Q: The target is a START-like domain-containing protein: MSKKQIYTLEYPVRCSPAILYEFLSTPAGLQEWFADKVDERDNVFSFSWNGGTPDKAELIEKELDKYVRYRWLHLAKEEYFEFRIEKTEITNQTILVIKDFAEKGEIKDQSQLWEYQVKDLFHRLGN

The starting minibinder is: SEEERRMRAEALRELRALREAFKAKGDTEMADFAQRLIDRVENGGSLDYAQSGMRFLFRRARQ

This is the structural model for those sequences.
Amino acid sequence: MSKKQIYTLEYPVRCSPAILYEFLSTPAGLQEWFADKVDERDNVFSFSWNGGTPDKAELIEKELDKYVRYRWLHLAKEEYFEFRIEKTEITNQTILVIKDFAEKGEIKDQSQLWEYQVKDLFHRLGN
Amino acid sequence: SEEERRMRAEALRELRALREAFKAKGDTEMADFAQRLIDRVENGGSLDYAQSGMRFLFRRARQ
Repeated sequence: MSKKQIYTLEYPVRCSPAILYEFLSTPAGLQEWFADKVDERDNVFSFSWNGGTPDKAELIEKELDKYVRYRWLHLAKEEYFEFRIEKTEITNQTILVIKDFAEKGEIKDQSQLWEYQVKDLFHRLGN
Repeated sequence: SEEERRMRAEALRELRALREAFKAKGDTEMADFAQRLIDRVENGGSLDYAQSGMRFLFRRARQ
């Protein structure tokens, strides 16, 4: 029985939803910040680092300029990671919302890794 | 399993090399991150997390 639970992170960003969506949903966009090499065929994304063996994730849900949800093929089917694009109601700021799964004792460390990766993403977006 | 033990040992060797590389560059934040990954692997933590962390560190080391 999996002991993993869902957790949510939020990161404000100065970027249009369409540009952010491109960096979250396309091989070229993900290659800018998430992995060294990204390929896609039939909604299966292959991610490679340092010339190593690719890990594969299926893009299982999406809505243009709103969100994408991926499932690593080597993990349990109920696990996923999701990038979602929100706007604040008053200031109309773009918020990147990340949902992921981790064991309770690993959430702090996994959140730190996401923060490092998101900082790289935002730097590539000019932030 | 025996394969898992081998994978853990290899991860530790690579993480230790990354830690020393970042120390040599004066990047204490990334060296500390590598150390936290080492600690988690030594204490039976997730190999998937360790691998994800190493992948990030390799990318950062190239920059």

A: All structures and binding effects here are predicted rather than measured, and they could be mistaken.

Q: Before I put the binder replacements R40N and G53W on the order sheet, do they hurt binding?

A: Yes, predicted binding suffers badly. In the starting template, R40 on helix 2 forms salt bridges with target E106 and D109, and G53 on helix 3 grazes target L113. The mutant has no reliable pose. Tryptophan may not fit where glycine sits, but neither replacement is isolated.

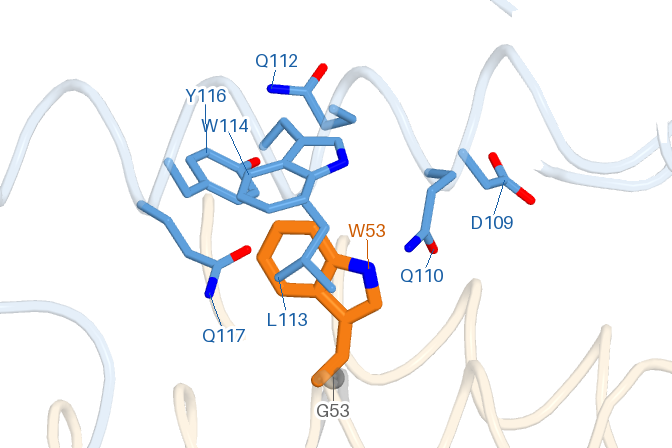
G53W is laid onto the template's pose near target L113 and Y116, with the old residue gray, the new orange and the target's blue. Throughout, dashed lines are the polar contacts of just the one model drawn; the text follows the consensus of the predictions, so the two can differ.

Q: Is it true that R55Y would leave binding unaffected?

A: No, binding is predicted to drop. R55, on helix 3, rests against target W49 and pairs with target D55. Tyrosine cannot form that salt bridge, and the mutant's placement is uncertain.

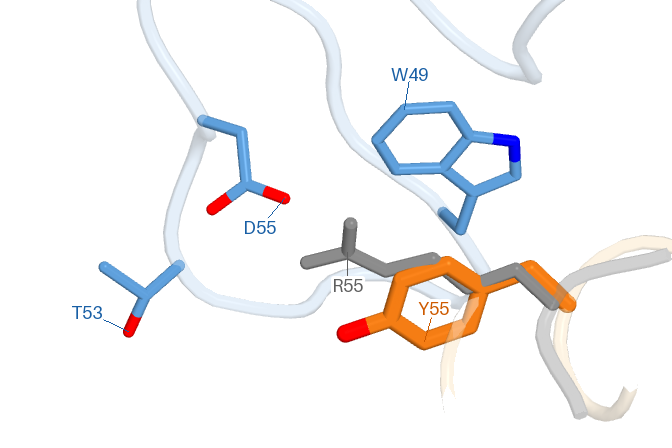
R55Y is shown with target W49, T53 and D55.

Q: Is F33W with F56R worth synthesizing for tighter binding?

A: No, it is expected to bind worse. F33 on helix 2 and F56 on helix 3 both cover target L113 and Y116. Enlarging one and charging the other may disrupt this hydrophobic patch, though no dependable pose shows how.

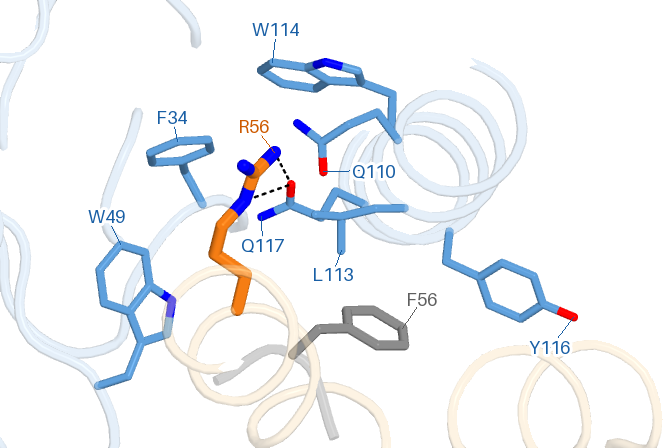
F56R is shown with target L113, Y116 and Q117.

Q: Do D48F and R55I reduce affinity?

A: Yes, computed affinity falls sharply, with no convincing pose. D48, on helix 3, has no lasting target contact in the template, while isoleucine gives up the charge that pairs with target D55. Either replacement could contribute.

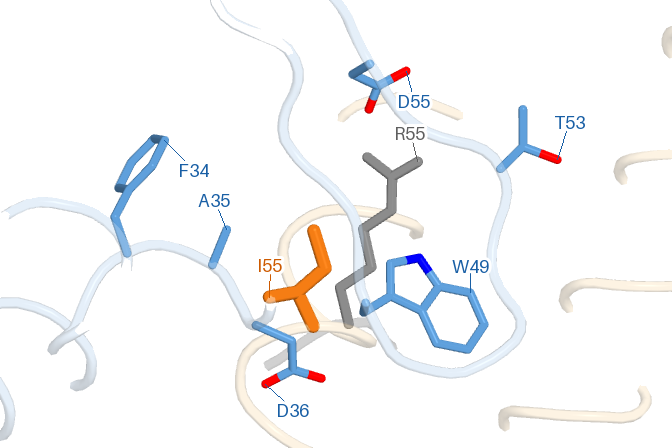
R55I is shown with target A35, W49 and D55.

Q: Before I order R36A with R55N, does the pair hurt binding?

A: No, it is predicted to help, and this mutant becomes the template. On helix 2, R36 only brushes target Q112 and Y116, and A36 makes no lasting contact. N55 stays against target W49 without the salt bridge, while binder F58 gains target N50 and binder R59 gains target W33. Helix 3 may settle better, but the credit belongs to the pair.

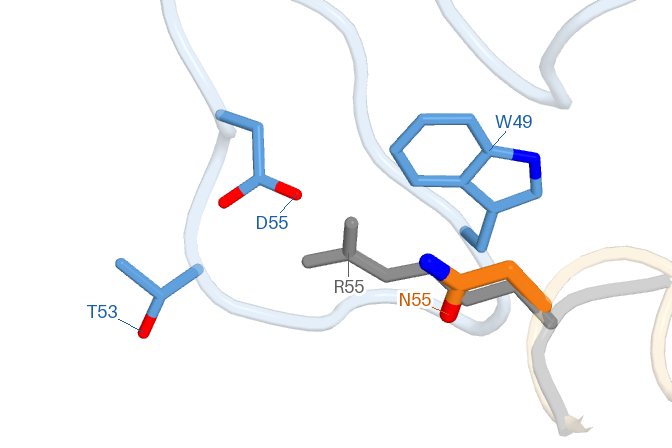
R55N is shown with target W49, T53 and D55.

Q: Would G53L with N55R leave binding unaffected?

A: No, modelled binding drops steeply, and the mutant cannot be placed reliably. Leucine may crowd target L113, which G53 just reaches, although swapping N55 back to arginine beside target W49 could also matter.

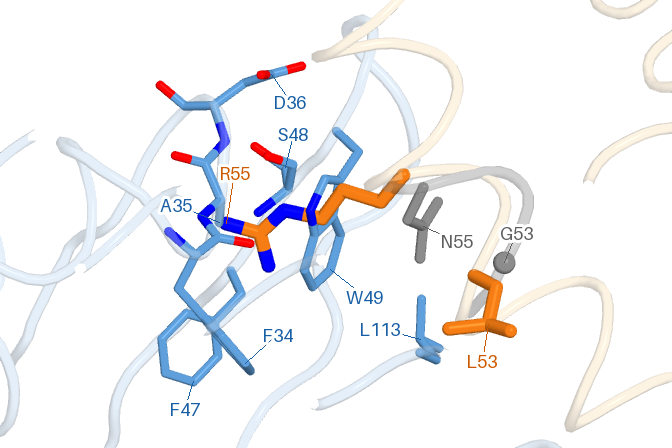
N55R and G53L are laid onto the template's pose near target W49 and L113.

Q: Is R40S with S52K worth making?

A: Yes, it is predicted to bind better, and both replacements enter the template. S40 gives up arginine's salt bridges to target E106 and D109, while S46 in the binder's loop gains backbone and side-chain hydrogen bonds to E106. On helix 3, S52 skims target L113, and K52 also skims W72 and Q110. The new loop bonds may explain the gain, but neither replacement is isolated.

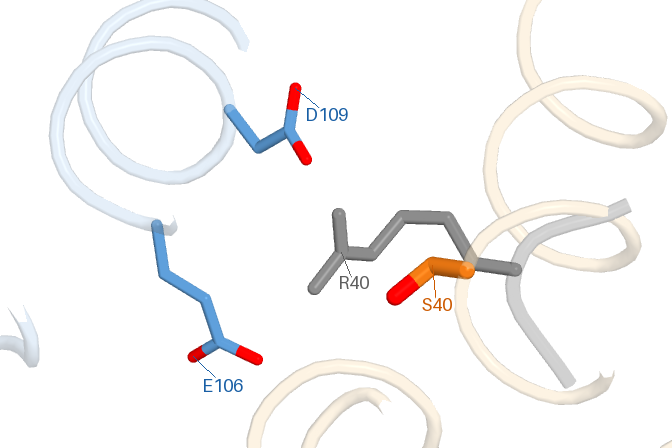
R40S is shown with target E106 and D109.

Q: Does S46R reduce affinity?

A: Yes, predicted affinity decreases greatly. Serine's hydrogen bonds to target E106 give way to salt bridges with target E103 and E106, but arginine also approaches the target's positive K4. Repulsion and the lost hydrogen bonds plausibly outweigh the new pairing.

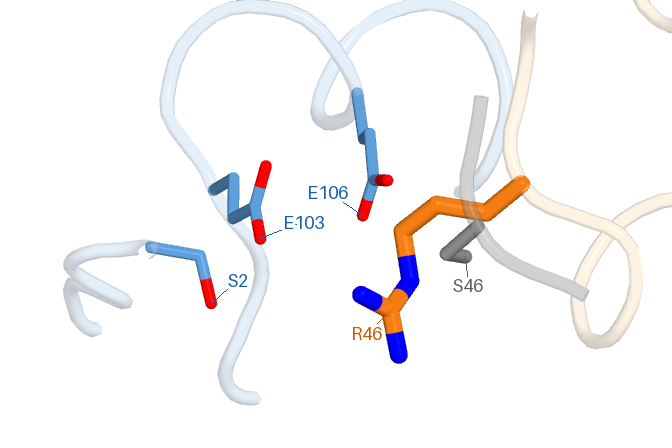
S46R is shown with target E103 and E106.

Q: Before I order F56N with R59L, do they hurt binding?

A: Yes, computed binding suffers heavily. F56 lies against target L113, Y116 and Q117, which N56 hardly reaches. Further along helix 3, L59 still touches the target but loses arginine's salt bridge to D36 and hydrogen bonds to the E32 and A35 backbone. Binder S46 also releases target E106, so several losses may add up.

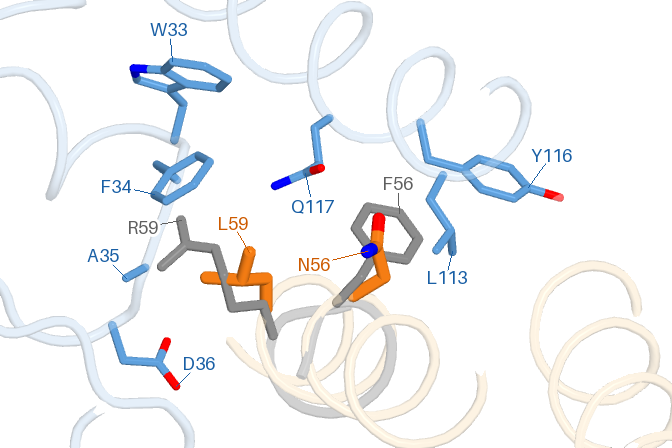
R59L and F56N are shown with target A35, D36, L113 and Y116.

Q: Is it true that N55I would make no difference?

A: No, binding is expected to fall a long way. Isoleucine keeps asparagine's contact with target W49 and adds A35 and D55, but binder R59 loses its salt bridge to target D36, and binder S46 a hydrogen bond to target E106. The branched hydrophobic side chain may shift the binder off these polar partners.

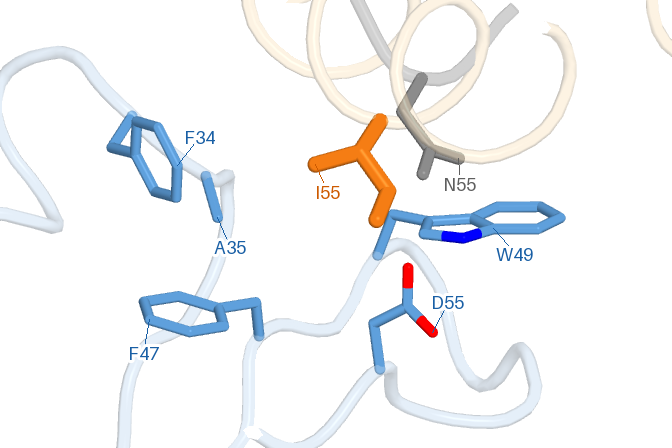
N55I is shown with target A35, W49 and D55.

Q: Is F56A worth synthesizing if I want tighter binding?

A: No, it is predicted to bind far worse, with no trustworthy pose. Alanine removes the ring covering target L113, Y116 and Q117. As a lone replacement, it points to F56 as an anchor.

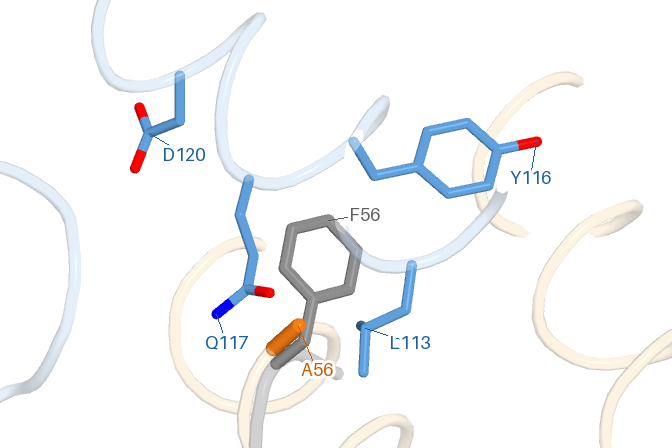
F56A is shown with target L113, Y116 and Q117.

Q: Do F33G and F58I lower affinity?

A: Yes, modelled affinity is much lower. G33 loses phenylalanine's hold on target L113 and Y116, and glycine may also loosen helix 2. On helix 3, I58 keeps target N50 and adds W49, so F33G seems the likelier cause, though it is not isolated.

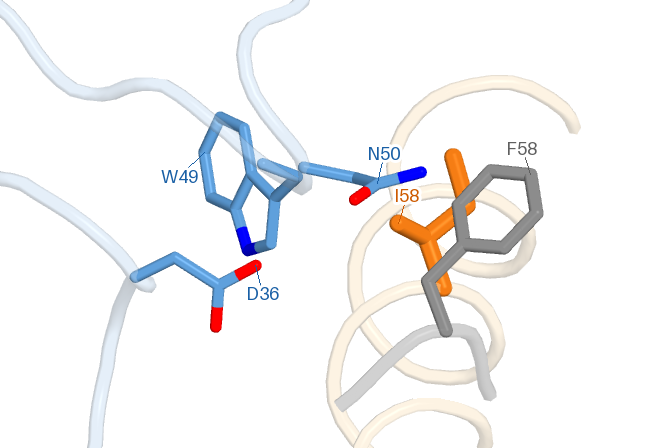
F58I is shown with target D36, W49 and N50.

Q: Before G53I with F56E goes on the order sheet, does it hurt binding?

A: Yes, predicted binding suffers severely, and no clear pose emerges. Isoleucine adds bulk where glycine nears target L113, while glutamate puts a negative charge where a ring covers target L113 and Y116. Both could be poor fits.

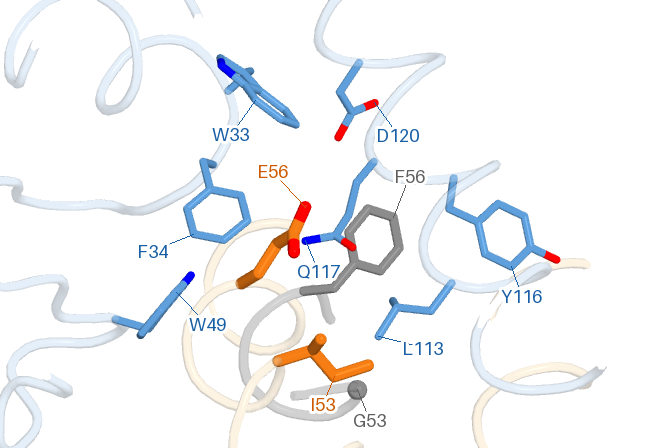
F56E and G53I are laid onto the template's pose near target L113, Y116 and D120.

Q: Would E29F with Y49Q leave binding unchanged?

A: No, computed binding drops sharply. On helix 2, F29 still touches target Y116 and adds K119, but loses glutamate's hydrogen bond to Y116. On helix 3, Q49 trades tyrosine's hydrogen bond to the target's D109 backbone for one to Q110 and leaves L113. Binder M30 also comes off target Y116. The two replacements' effects cannot be separated.

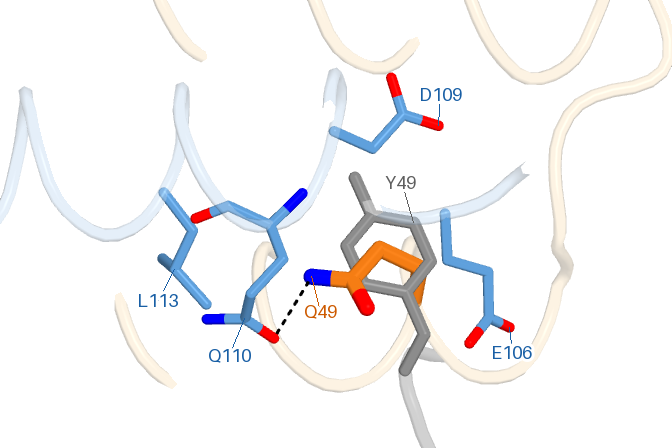
Y49Q is shown with target D109, Q110 and L113.

Q: Is F56K worth making for tighter binding?

A: No, it is expected to bind much worse. Lysine gains a hydrogen bond to target Q117 and a salt bridge to target D120, but loses phenylalanine's contact with L113, and binder S46 lets go of target E106. New polar bonds apparently cannot substitute for the ring.

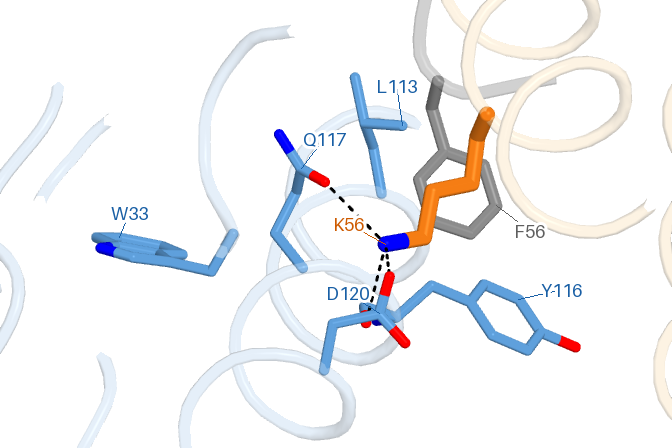
F56K is shown with target L113, Q117 and D120.

Q: Do E29D and N55L reduce affinity?

A: Yes, predicted affinity falls steeply. The shorter D29 loses glutamate's hydrogen bond and packing with target Y116. L55 keeps target W49 and adds A35, much as isoleucine does, so either replacement may be responsible.

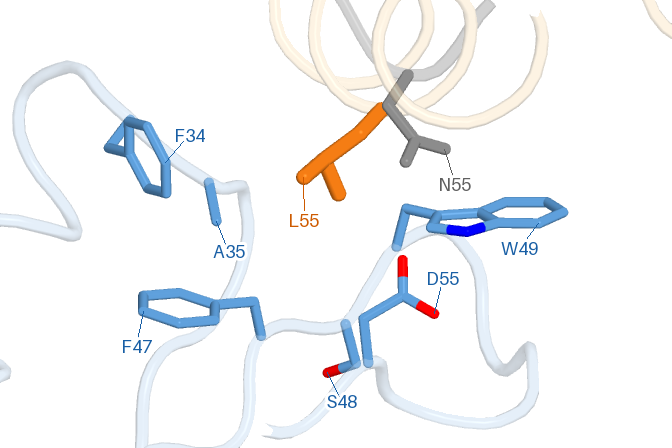
N55L is shown with target A35, W49 and D55.

Q: Before I order F58Y, does it hurt binding?

A: No, it is predicted to be essentially neutral, and the template keeps F58. Either ring rests on target N50, and the hydroxyl appears to add nothing.

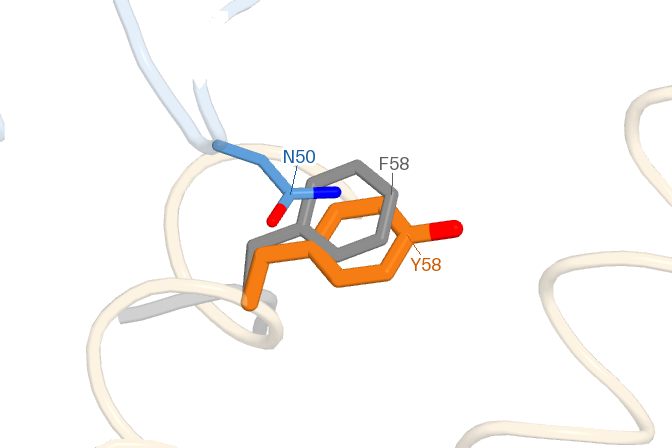
F58Y is shown with target N50.

Q: Is it true that Y49L would leave binding unaffected?

A: No, modelled binding rises, and L49 joins the template. Leucine keeps target D109 and Q110 and adds E106, giving up L113 and the hydrogen bond to the D109 backbone. Binder F33 also gains target Q112. A more compact hydrophobic side chain may seat the helices better.

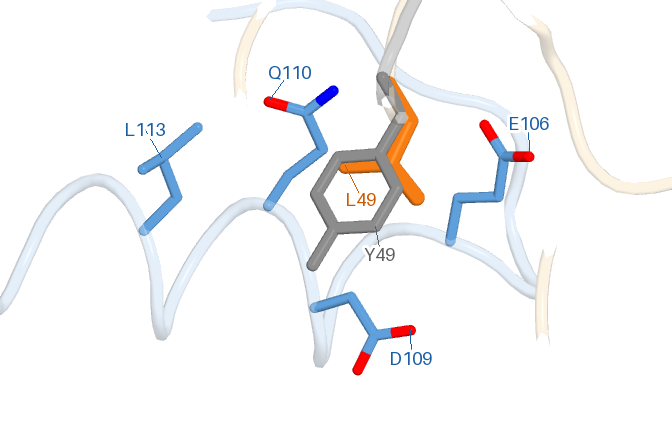
Y49L is shown with target E106, D109, Q110 and L113.

Q: Is L49P worth synthesizing?

A: No, it is predicted to bind worse. Proline keeps target Q110 but loses leucine's contacts with E106 and D109, probably because its ring has less reach.

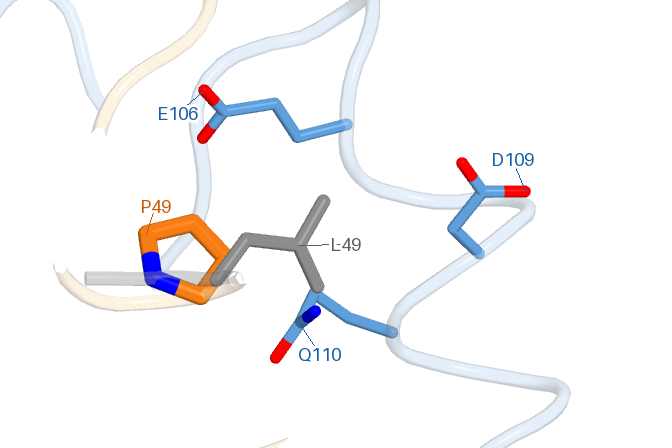
L49P is shown with target E106, D109 and Q110.

Q: Which design ranks highest overall?

A: The template carrying R36A, R40S, Y49L, S52K and R55N. It is predicted to bind far better than the start, and its interface is modelled with confidence.

Its sequence is: SEEERRMRAEALRELRALREAFKAKGDTEMADFAQALIDSVENGGSLDLAQKGMNFLFRRARQ

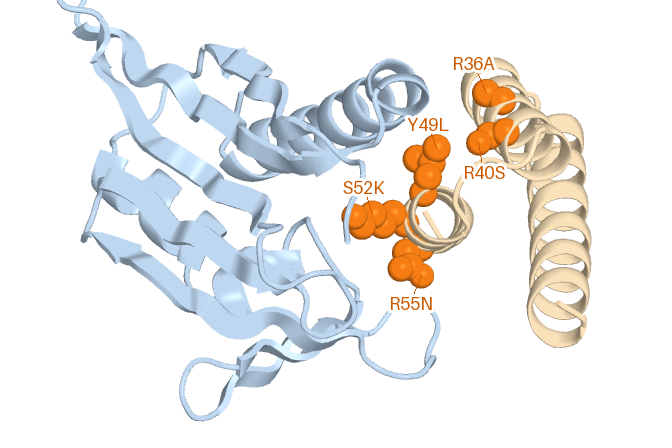
The final complex shows the target in pale blue and the binder in pale orange, with side chains that differ from the start as orange spheres.

Q: What does this target want from a binder?

A: The predictions favor phenylalanines at binder positions 33 and 56 over target L113 and Y116, with the clearest evidence for F56. Binder E29 and M30 flank that same tyrosine.

Around this core, they favor serine at 46 hydrogen-bonding to target E106, leucine at 49 against target E106, D109 and Q110, and a small polar asparagine at 55 beside target W49. Binder R59 and R62 pair with target D36, and binder R60 with target D120, though no mutant isolates these arginines. Position 58 accepts phenylalanine or tyrosine.

They disfavor small or charged residues at 56, bulky hydrophobic ones at 55, arginine at 46 and proline at 49. Glycine looks safest at 53, although larger residues there appear only alongside other replacements. An extra salt bridge is no guarantee of better predicted binding, especially when it costs hydrophobic packing or the loop's hydrogen bonds.